The target is a multi-ubiquitin domain-containing protein from Alphaproteobacteria.

Target sequence: MTSPQNGGKPPDIEHGLDHLKAAKHDLTLAHQAEHRTEDEIRKAEHEIEGALAHHETEIIVNSRPREIPGKIAGFEQVVQLAFPGGTADQNTVYSMTYRHAAAHPHAGELGPGGKVKVRKGTVFNVTRTVRS

Starting nanobody, numbered sequentially rather than by an antibody scheme: EVQLVESGGGVVQPGGSLRLSCAASGFTFSTDFLYWYRQAAGIERELIASIMGPGGSFYVKSVKGRFTISRDNSENTMYLQMNSLRAEDTGLYYCATSLVSEVTPRSKLHWGQGTLVTVSS

All structures and binding changes here are computational predictions, not measurements.

## Trial 1: Positions 101, 104 and 107

In the binder's CDR3, the replacements are serine 101 to glutamate, threonine 104 to serine and serine 107 to glycine. Ser101 has no steady partner, Thr104 pairs backbone to backbone with target Lys115, and Ser107 hydrogen-bonds to the backbone of target Pro112.

The set is predicted to compromise affinity, so the starting design remains the incumbent. No reliable pose emerges. Trimming two side chains may loosen the loop, though the new charge could also matter.

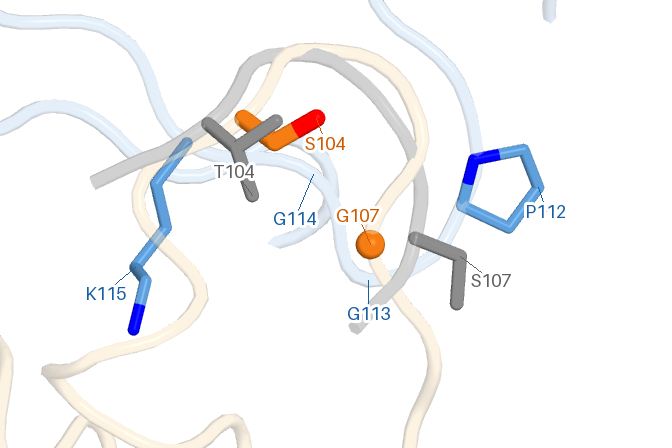
Serine 107 to glycine and threonine 104 to serine near target Pro112 and Lys115, with old side chains gray, new ones orange and target residues blue. Throughout, dashed lines are the polar contacts of just the one model drawn; the description keeps to bonds found in a majority of the models.

## Trial 2: Positions 35, 98 and 101

This trial changes tyrosine 35 to valine, serine 98 to lysine and serine 101 to leucine. In CDR1, Tyr35 lies against target Glu76 and hydrogen-bonds to it. In CDR3, Ser98 bonds to target Lys115 and the Gly113 backbone, while Ser101 is free.

Predicted engagement falls far below the incumbent's, and the binder cannot be placed with confidence. A lysine beside target Lys115 would plausibly be repelled, but that cannot be separated from the other changes.

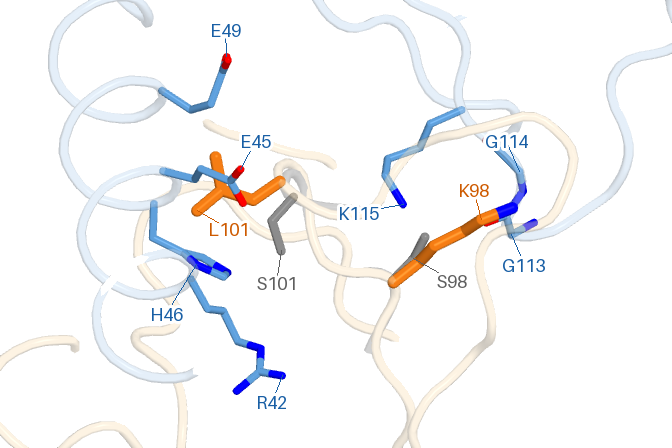
Serine 98 to lysine and serine 101 to leucine, laid onto the incumbent's pose near target His46, Gly113 and Lys115.

## Trial 3: Position 58

The single replacement is phenylalanine 58 to leucine, in CDR2, where the ring rests on target Gln80.

The prediction is enhanced binding, and the leucine variant becomes the incumbent. Leu58 only grazes target Glu76, Gln80 and Thr87, while binder Asp32 gains contact with target His46. The local contacts do not explain the gain; perhaps the smaller hydrophobe lets the binder settle better elsewhere.

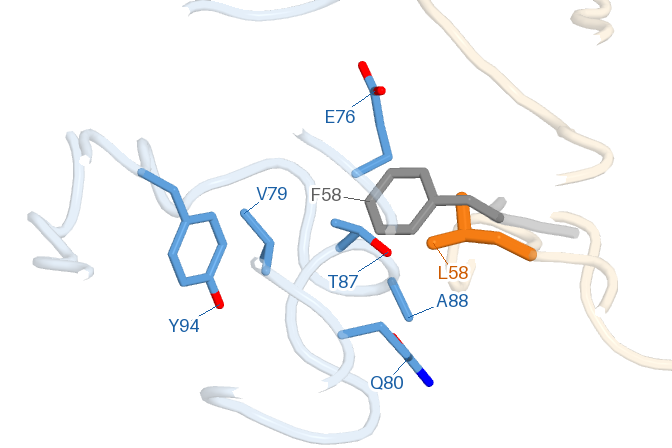
Phenylalanine 58 to leucine among target Glu76, Gln80 and Thr87.

## Trial 4: Positions 33, 98 and 103

Here the binder takes phenylalanine 33 to asparagine, serine 98 to aspartate and valine 103 to threonine. All three original residues touch target Lys115. Phe33, in CDR1, also meets target Ile72 and Gly74, and Val103, in CDR3, meets Ile72, Val116 and Lys117.

Together they are expected to compromise affinity severely, and no dependable pose results. The likely cost is putting polar groups where nonpolar ones cover the target's strands, although no single replacement can be blamed.

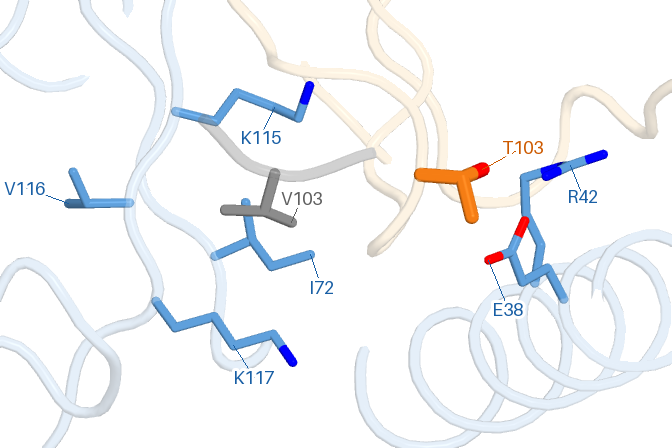
Valine 103 to threonine, overlaid on the incumbent's pose beside target Ile72, Lys115, Val116 and Lys117.

## Trial 5: Position 107

Serine 107 to alanine removes a hydroxyl from a CDR3 residue that now sits against target Gly113.

Modelled engagement is reduced relative to the incumbent. Ala107 keeps the Gly113 contact and binder Ser98 gains a backbone hydrogen bond to target Lys115, but binder Asp32 and Val100 both lose target His46. The penalty seems to arise away from the replacement itself.

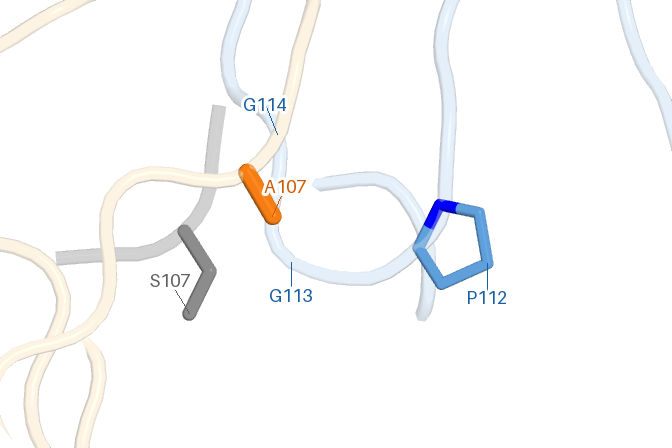
Serine 107 to alanine beside target Pro112, Gly113 and Gly114.

## Trial 6: Positions 35, 103 and 107

The replacements are tyrosine 35 to aspartate, valine 103 to asparagine and serine 107 to asparagine. On the target, Tyr35 touches Glu76, Val103 covers Ile72 and Lys115 through Lys117, and Ser107 touches Gly113.

The computed call is greatly reduced binding, with no trustworthy pose. Aspartate may be repelled by Glu76, and asparagine is probably a poor substitute for the valine's nonpolar surface.

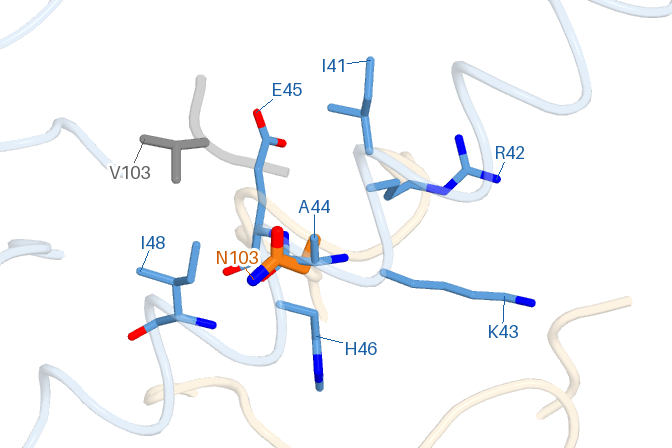
Valine 103 to asparagine, superposed on the incumbent's pose with target Arg42, Glu45 and His46.

## Trial 7: Position 58

Leucine 58 to serine puts a small polar group where the binder brushes target Glu76, Gln80 and Thr87.

This replacement is predicted to compromise affinity, so leucine stays. Ser58 hydrogen-bonds to Gln80, and binder Ser98 and Ser107 gain bonds to the target backbone, yet Asp32 and Val100 lose target His46. The added bonds apparently do not repay the lost contacts.

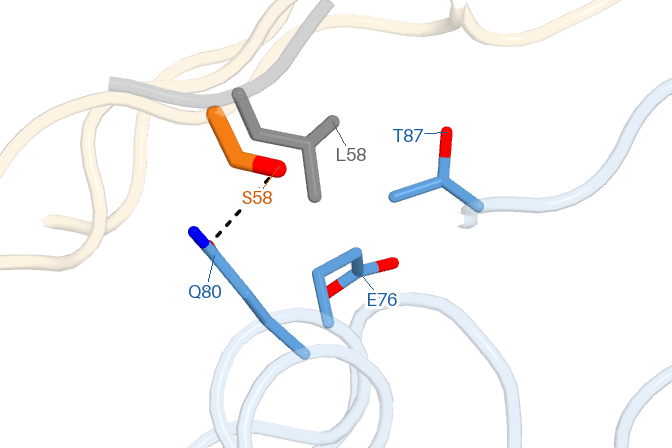
Leucine 58 to serine near target Glu76, Gln80 and Thr87.

## Trial 8: Position 52

Methionine 52 to serine shortens a CDR2 side chain that lies against target Gln77.

Predicted engagement drops sharply relative to the incumbent, and the pose becomes uncertain. Since this replacement comes alone, it suggests that position 52 needs enough bulk to reach the target helix.

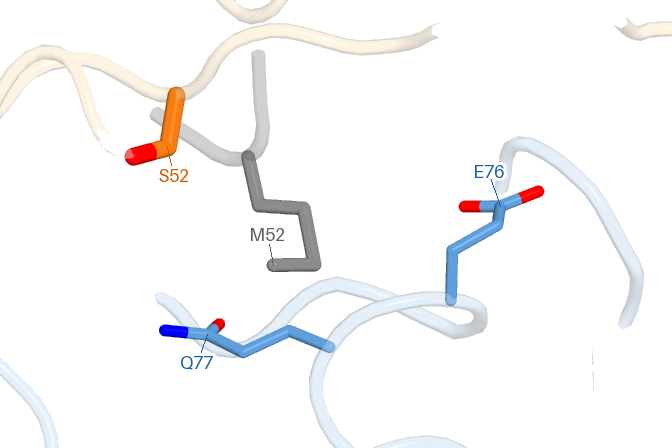
Methionine 52 to serine, laid onto the incumbent's pose by target Glu76 and Gln77.

## Trial 9: Positions 55, 59 and 108

This trial combines glycine 55 to alanine and tyrosine 59 to alanine in CDR2 with lysine 108 to glutamate in CDR3. The originals lightly touch target Pro69, Ala88 and Gly113, respectively.

The prediction is much weaker binding, without a convincing pose. Such light contacts do not account for the loss; the replacements may disturb the binder's own loop shapes.

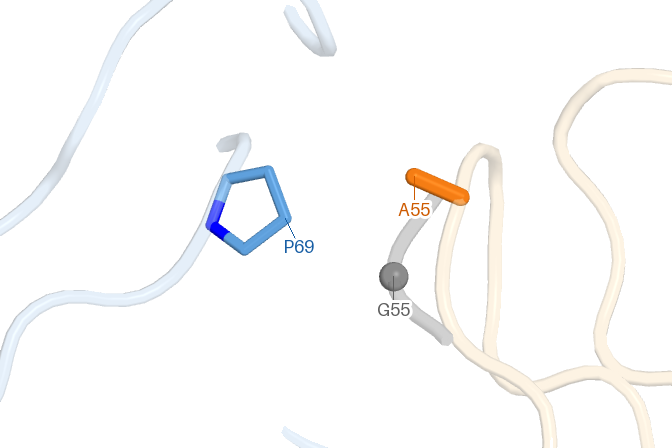
Glycine 55 to alanine, overlaid on the incumbent's pose near target Pro69.

## Trial 10: Position 102

Glutamate 102 to aspartate keeps the charge and removes one methylene in CDR3. Glu102 hydrogen-bonds to target Lys115 through its backbone.

The replacement is expected to compromise affinity. Asp102 has no lasting contact, and the pose shifts. Binder Leu47 gains target Glu76, and Ser98 and Leu109 gain target Gly113, but Asp32 leaves target His46 and Pro54 leaves target Pro69. Aspartate may favor a different loop conformation, which would explain a side-chain change breaking a backbone bond.

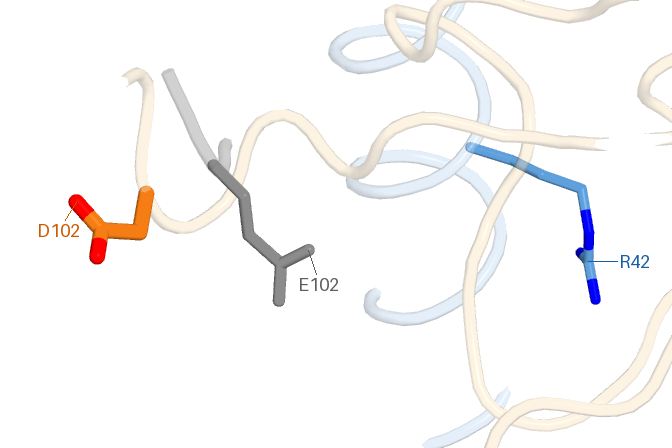
Glutamate 102 to aspartate with target Arg42.

## Trial 11: Positions 32, 54 and 109

Each CDR gets one replacement: aspartate 32 to serine, proline 54 to arginine and leucine 109 to tyrosine. Asp32 contacts and hydrogen-bonds to target His46, Pro54 rests on target Ala53 and Pro69, and Leu109 skims target Gly113.

Computed engagement is far below the incumbent's, with no reliable placement. Losing the histidine bond or the proline's rigidity could each contribute.

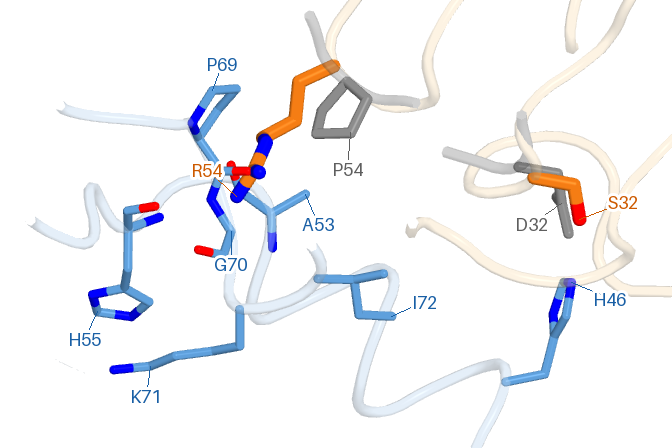
Proline 54 to arginine and aspartate 32 to serine, superposed on the incumbent's pose near target His46, Ala53 and Pro69.

## Trial 12: Position 52

Methionine 52 to tryptophan puts a large aromatic ring where the binder touches target Gln77.

The predicted call is enhanced binding, and Trp52 joins Leu58 in the incumbent. The indole spans target Glu76, Gln77 and Gln80. Binder Phe33 also reaches Gln77, and Tyr59 and Lys64 bond to the target backbone at Ala88 and Gly85, although Pro54 loses target Ala53. A broad ring probably covers this helix more fully, consistent with the result for serine.

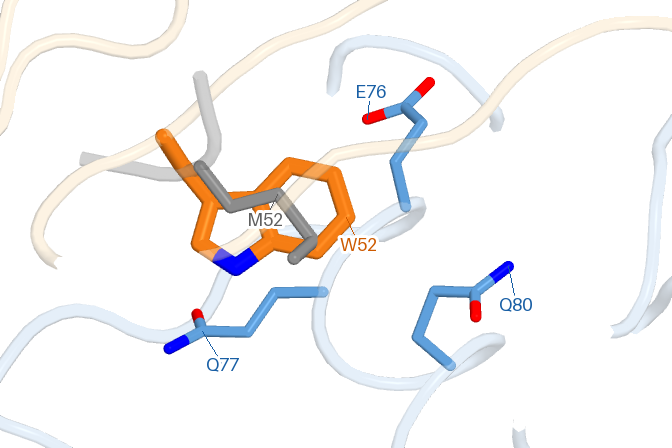
Methionine 52 to tryptophan against target Glu76, Gln77 and Gln80.

## Trial 13: Positions 58, 100 and 107

The replacements are leucine 58 to phenylalanine, valine 100 to tyrosine and serine 107 to alanine. On the target, Leu58 now meets Gln80, CDR3's Val100 meets His46 and Glu49, and Ser107 meets Gly113.

The combination is predicted to boost affinity, and all three are carried forward. Phe58 lies across target Glu76, Gln80 and Thr87, Tyr100 bridges target Glu49 and Ile72, and Ala107 keeps Gly113. Binder Tyr35 trades Glu76 for Gly113, while framework Leu47 picks up Glu76.

Phe58 and Ala107 each fare worse in earlier single comparisons. Tyr100 may outweigh them, or Trp52 may alter what suits these positions; this trial cannot say which.

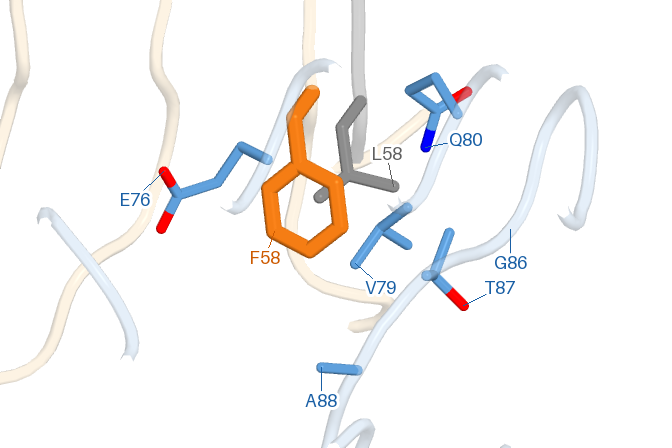
Leucine 58 to phenylalanine among target Glu76, Gln80 and Thr87.

## Trial 14: Positions 28, 58 and 100

Next come threonine 28 to glutamate, phenylalanine 58 to leucine and tyrosine 100 to tryptophan. Thr28, in CDR1, touches target His46 and bonds to it through the backbone. Phe58 covers target Glu76, Gln80 and Thr87, and Tyr100 covers Glu49 and Ile72.

Predicted engagement is reduced relative to the incumbent. Glu28 still touches His46 but lacks the bond, Leu58 exchanges Thr87 for target Val79, and Trp100 finds no new partners. Binder Tyr35 regains Glu76 as Leu47 loses it. The missing bond or the smaller residue at 58 may be responsible.

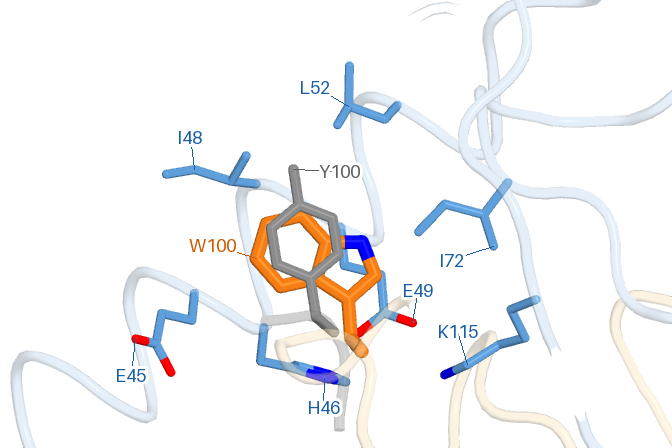
Tyrosine 100 to tryptophan near target Glu49 and Ile72.

## Trial 15: Position 58

Phenylalanine 58 to threonine exchanges the ring on target Glu76, Gln80 and Thr87 for a short, branched alcohol.

The model calls for greatly reduced binding. Thr58 still touches Glu76 and Gln80 and hydrogen-bonds to the latter, but no longer reaches Thr87. As with serine, a bond to Gln80 seems a poor trade for hydrophobic bulk.

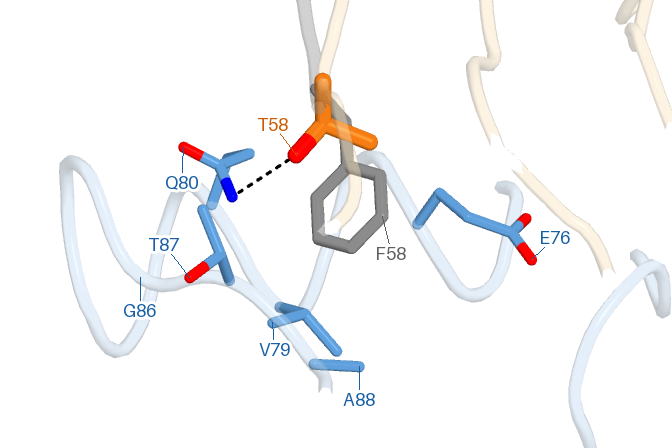
Phenylalanine 58 to threonine near target Glu76, Gln80 and Thr87.

## Trial 16: Position 98

Serine 98 to tryptophan enlarges a residue that sits against target Lys115 and hydrogen-bonds to it through both backbone and side chain.

The replacement is predicted to compromise affinity badly. Trp98 touches Lys115 but makes neither bond, and binder Pro105 loses target Val116. This site probably needs a small polar residue that lets CDR3 lie close to the strand.

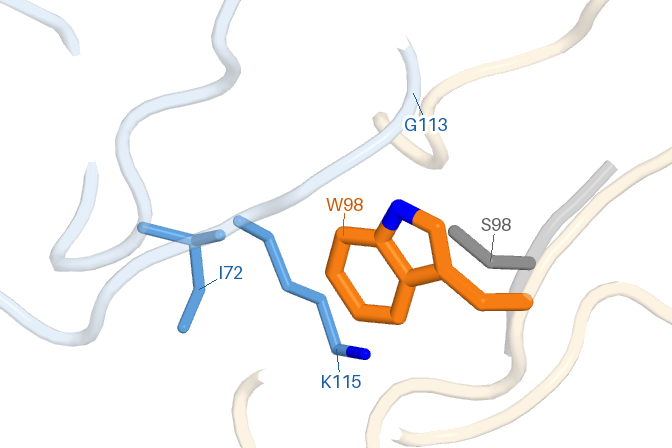
Serine 98 to tryptophan beside target Ile72, Gly113 and Lys115.

## Trial 17: Positions 30, 52 and 54

This trial changes serine 30 to proline, tryptophan 52 to methionine and proline 54 to arginine. Ser30, in CDR1, grazes target His46, Trp52 spans target Glu76, Gln77 and Gln80, and Pro54 now has no steady partner.

Modelled engagement is much reduced relative to the incumbent. Pro30 brushes target Glu49, Met52 misses Gln80, and Arg54 touches target Pro69 and bonds to the Ala53 backbone. Losing the indole fits trial 12, though adding and removing prolines may also strain the loops.

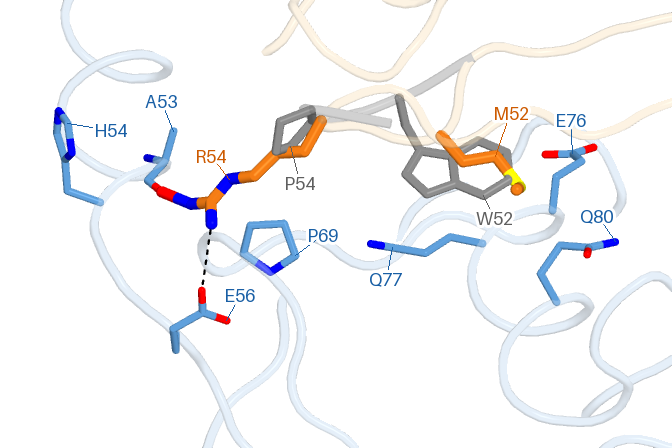
Tryptophan 52 to methionine and proline 54 to arginine with target Ala53, Pro69, Glu76, Gln77 and Gln80.

## Trial 18: Positions 31, 50 and 106

The replacements, one per CDR, are threonine 31 to valine, serine 50 to glutamine and arginine 106 to leucine. Thr31 rests on target Gly50, while Ser50 and Arg106 just reach target Glu76 and Gly114, respectively.

The prediction is reduced binding, and the incumbent stands. Val31 meets target Ile48, Glu49 and Leu52, Gln50 lies against Glu76, and Leu106 stays marginal. Despite gains elsewhere, binder Phe33, Tyr100 and Pro105 lose target Gln77, Glu49 and Val116, respectively. The new contacts may be displacing more useful ones.

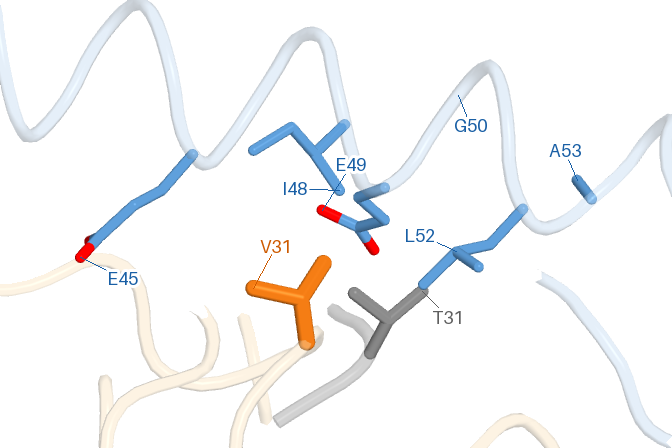
Threonine 31 to valine among target Ile48, Glu49, Gly50 and Leu52.

## The resulting design

The overall best is the design from trial 13: EVQLVESGGGVVQPGGSLRLSCAASGFTFSTDFLYWYRQAAGIERELIASIWGPGGSFYVKSVKGRFTISRDNSENTMYLQMNSLRAEDTGLYYCATSLYSEVTPRAKLHWGQGTLVTVSS

It differs from the start by methionine 52 to tryptophan, valine 100 to tyrosine and serine 107 to alanine, with phenylalanine restored at 58. Its predicted binding is far better than the starting design's, and its interface is modelled with confidence.

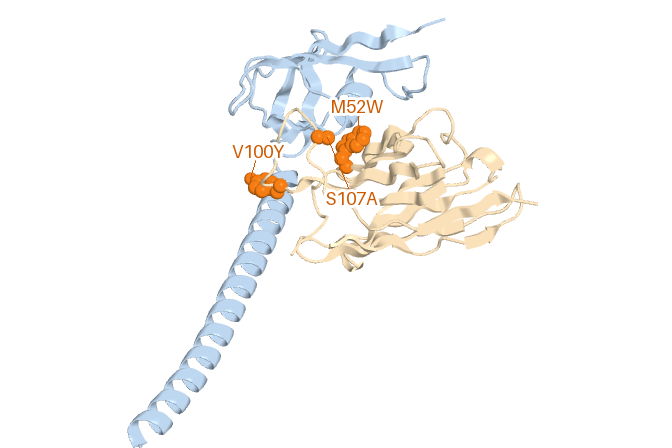
The whole final complex, with the target pale blue, the binder pale orange and side chains that differ from the start as orange spheres.

## What this target wants

The predictions favor large hydrophobic side chains over the target helix bearing Glu76, Gln77 and Gln80. Tryptophan at binder position 52 has the clearest support. At 58, leucine is preferred alongside Met52, while the best design pairs phenylalanine with Trp52.

Around target Lys115, they favor a close-fitting CDR3, with a small, hydrogen-bonding serine at 98 and glutamate over aspartate at 102. Binder Thr104 and Pro105 pair with the target backbone, while Phe33 and Val103 supply nonpolar cover, though these two are tested only in combinations. On the helix bearing target His46 and Glu49, the best design holds the histidine with Phe27, Thr28 and Asp32 and the glutamate with Tyr100. Losing the Asp32 contact repeatedly accompanies weaker predicted binding. Neither Tyr100 nor Ala107 is shown to help alone.

The predictions argue against small polar residues at 52 and 58, even when one adds a hydrogen bond, and against bulk at 98. More tentatively, they disfavor charge at 98 and polar replacements at 33 and 103.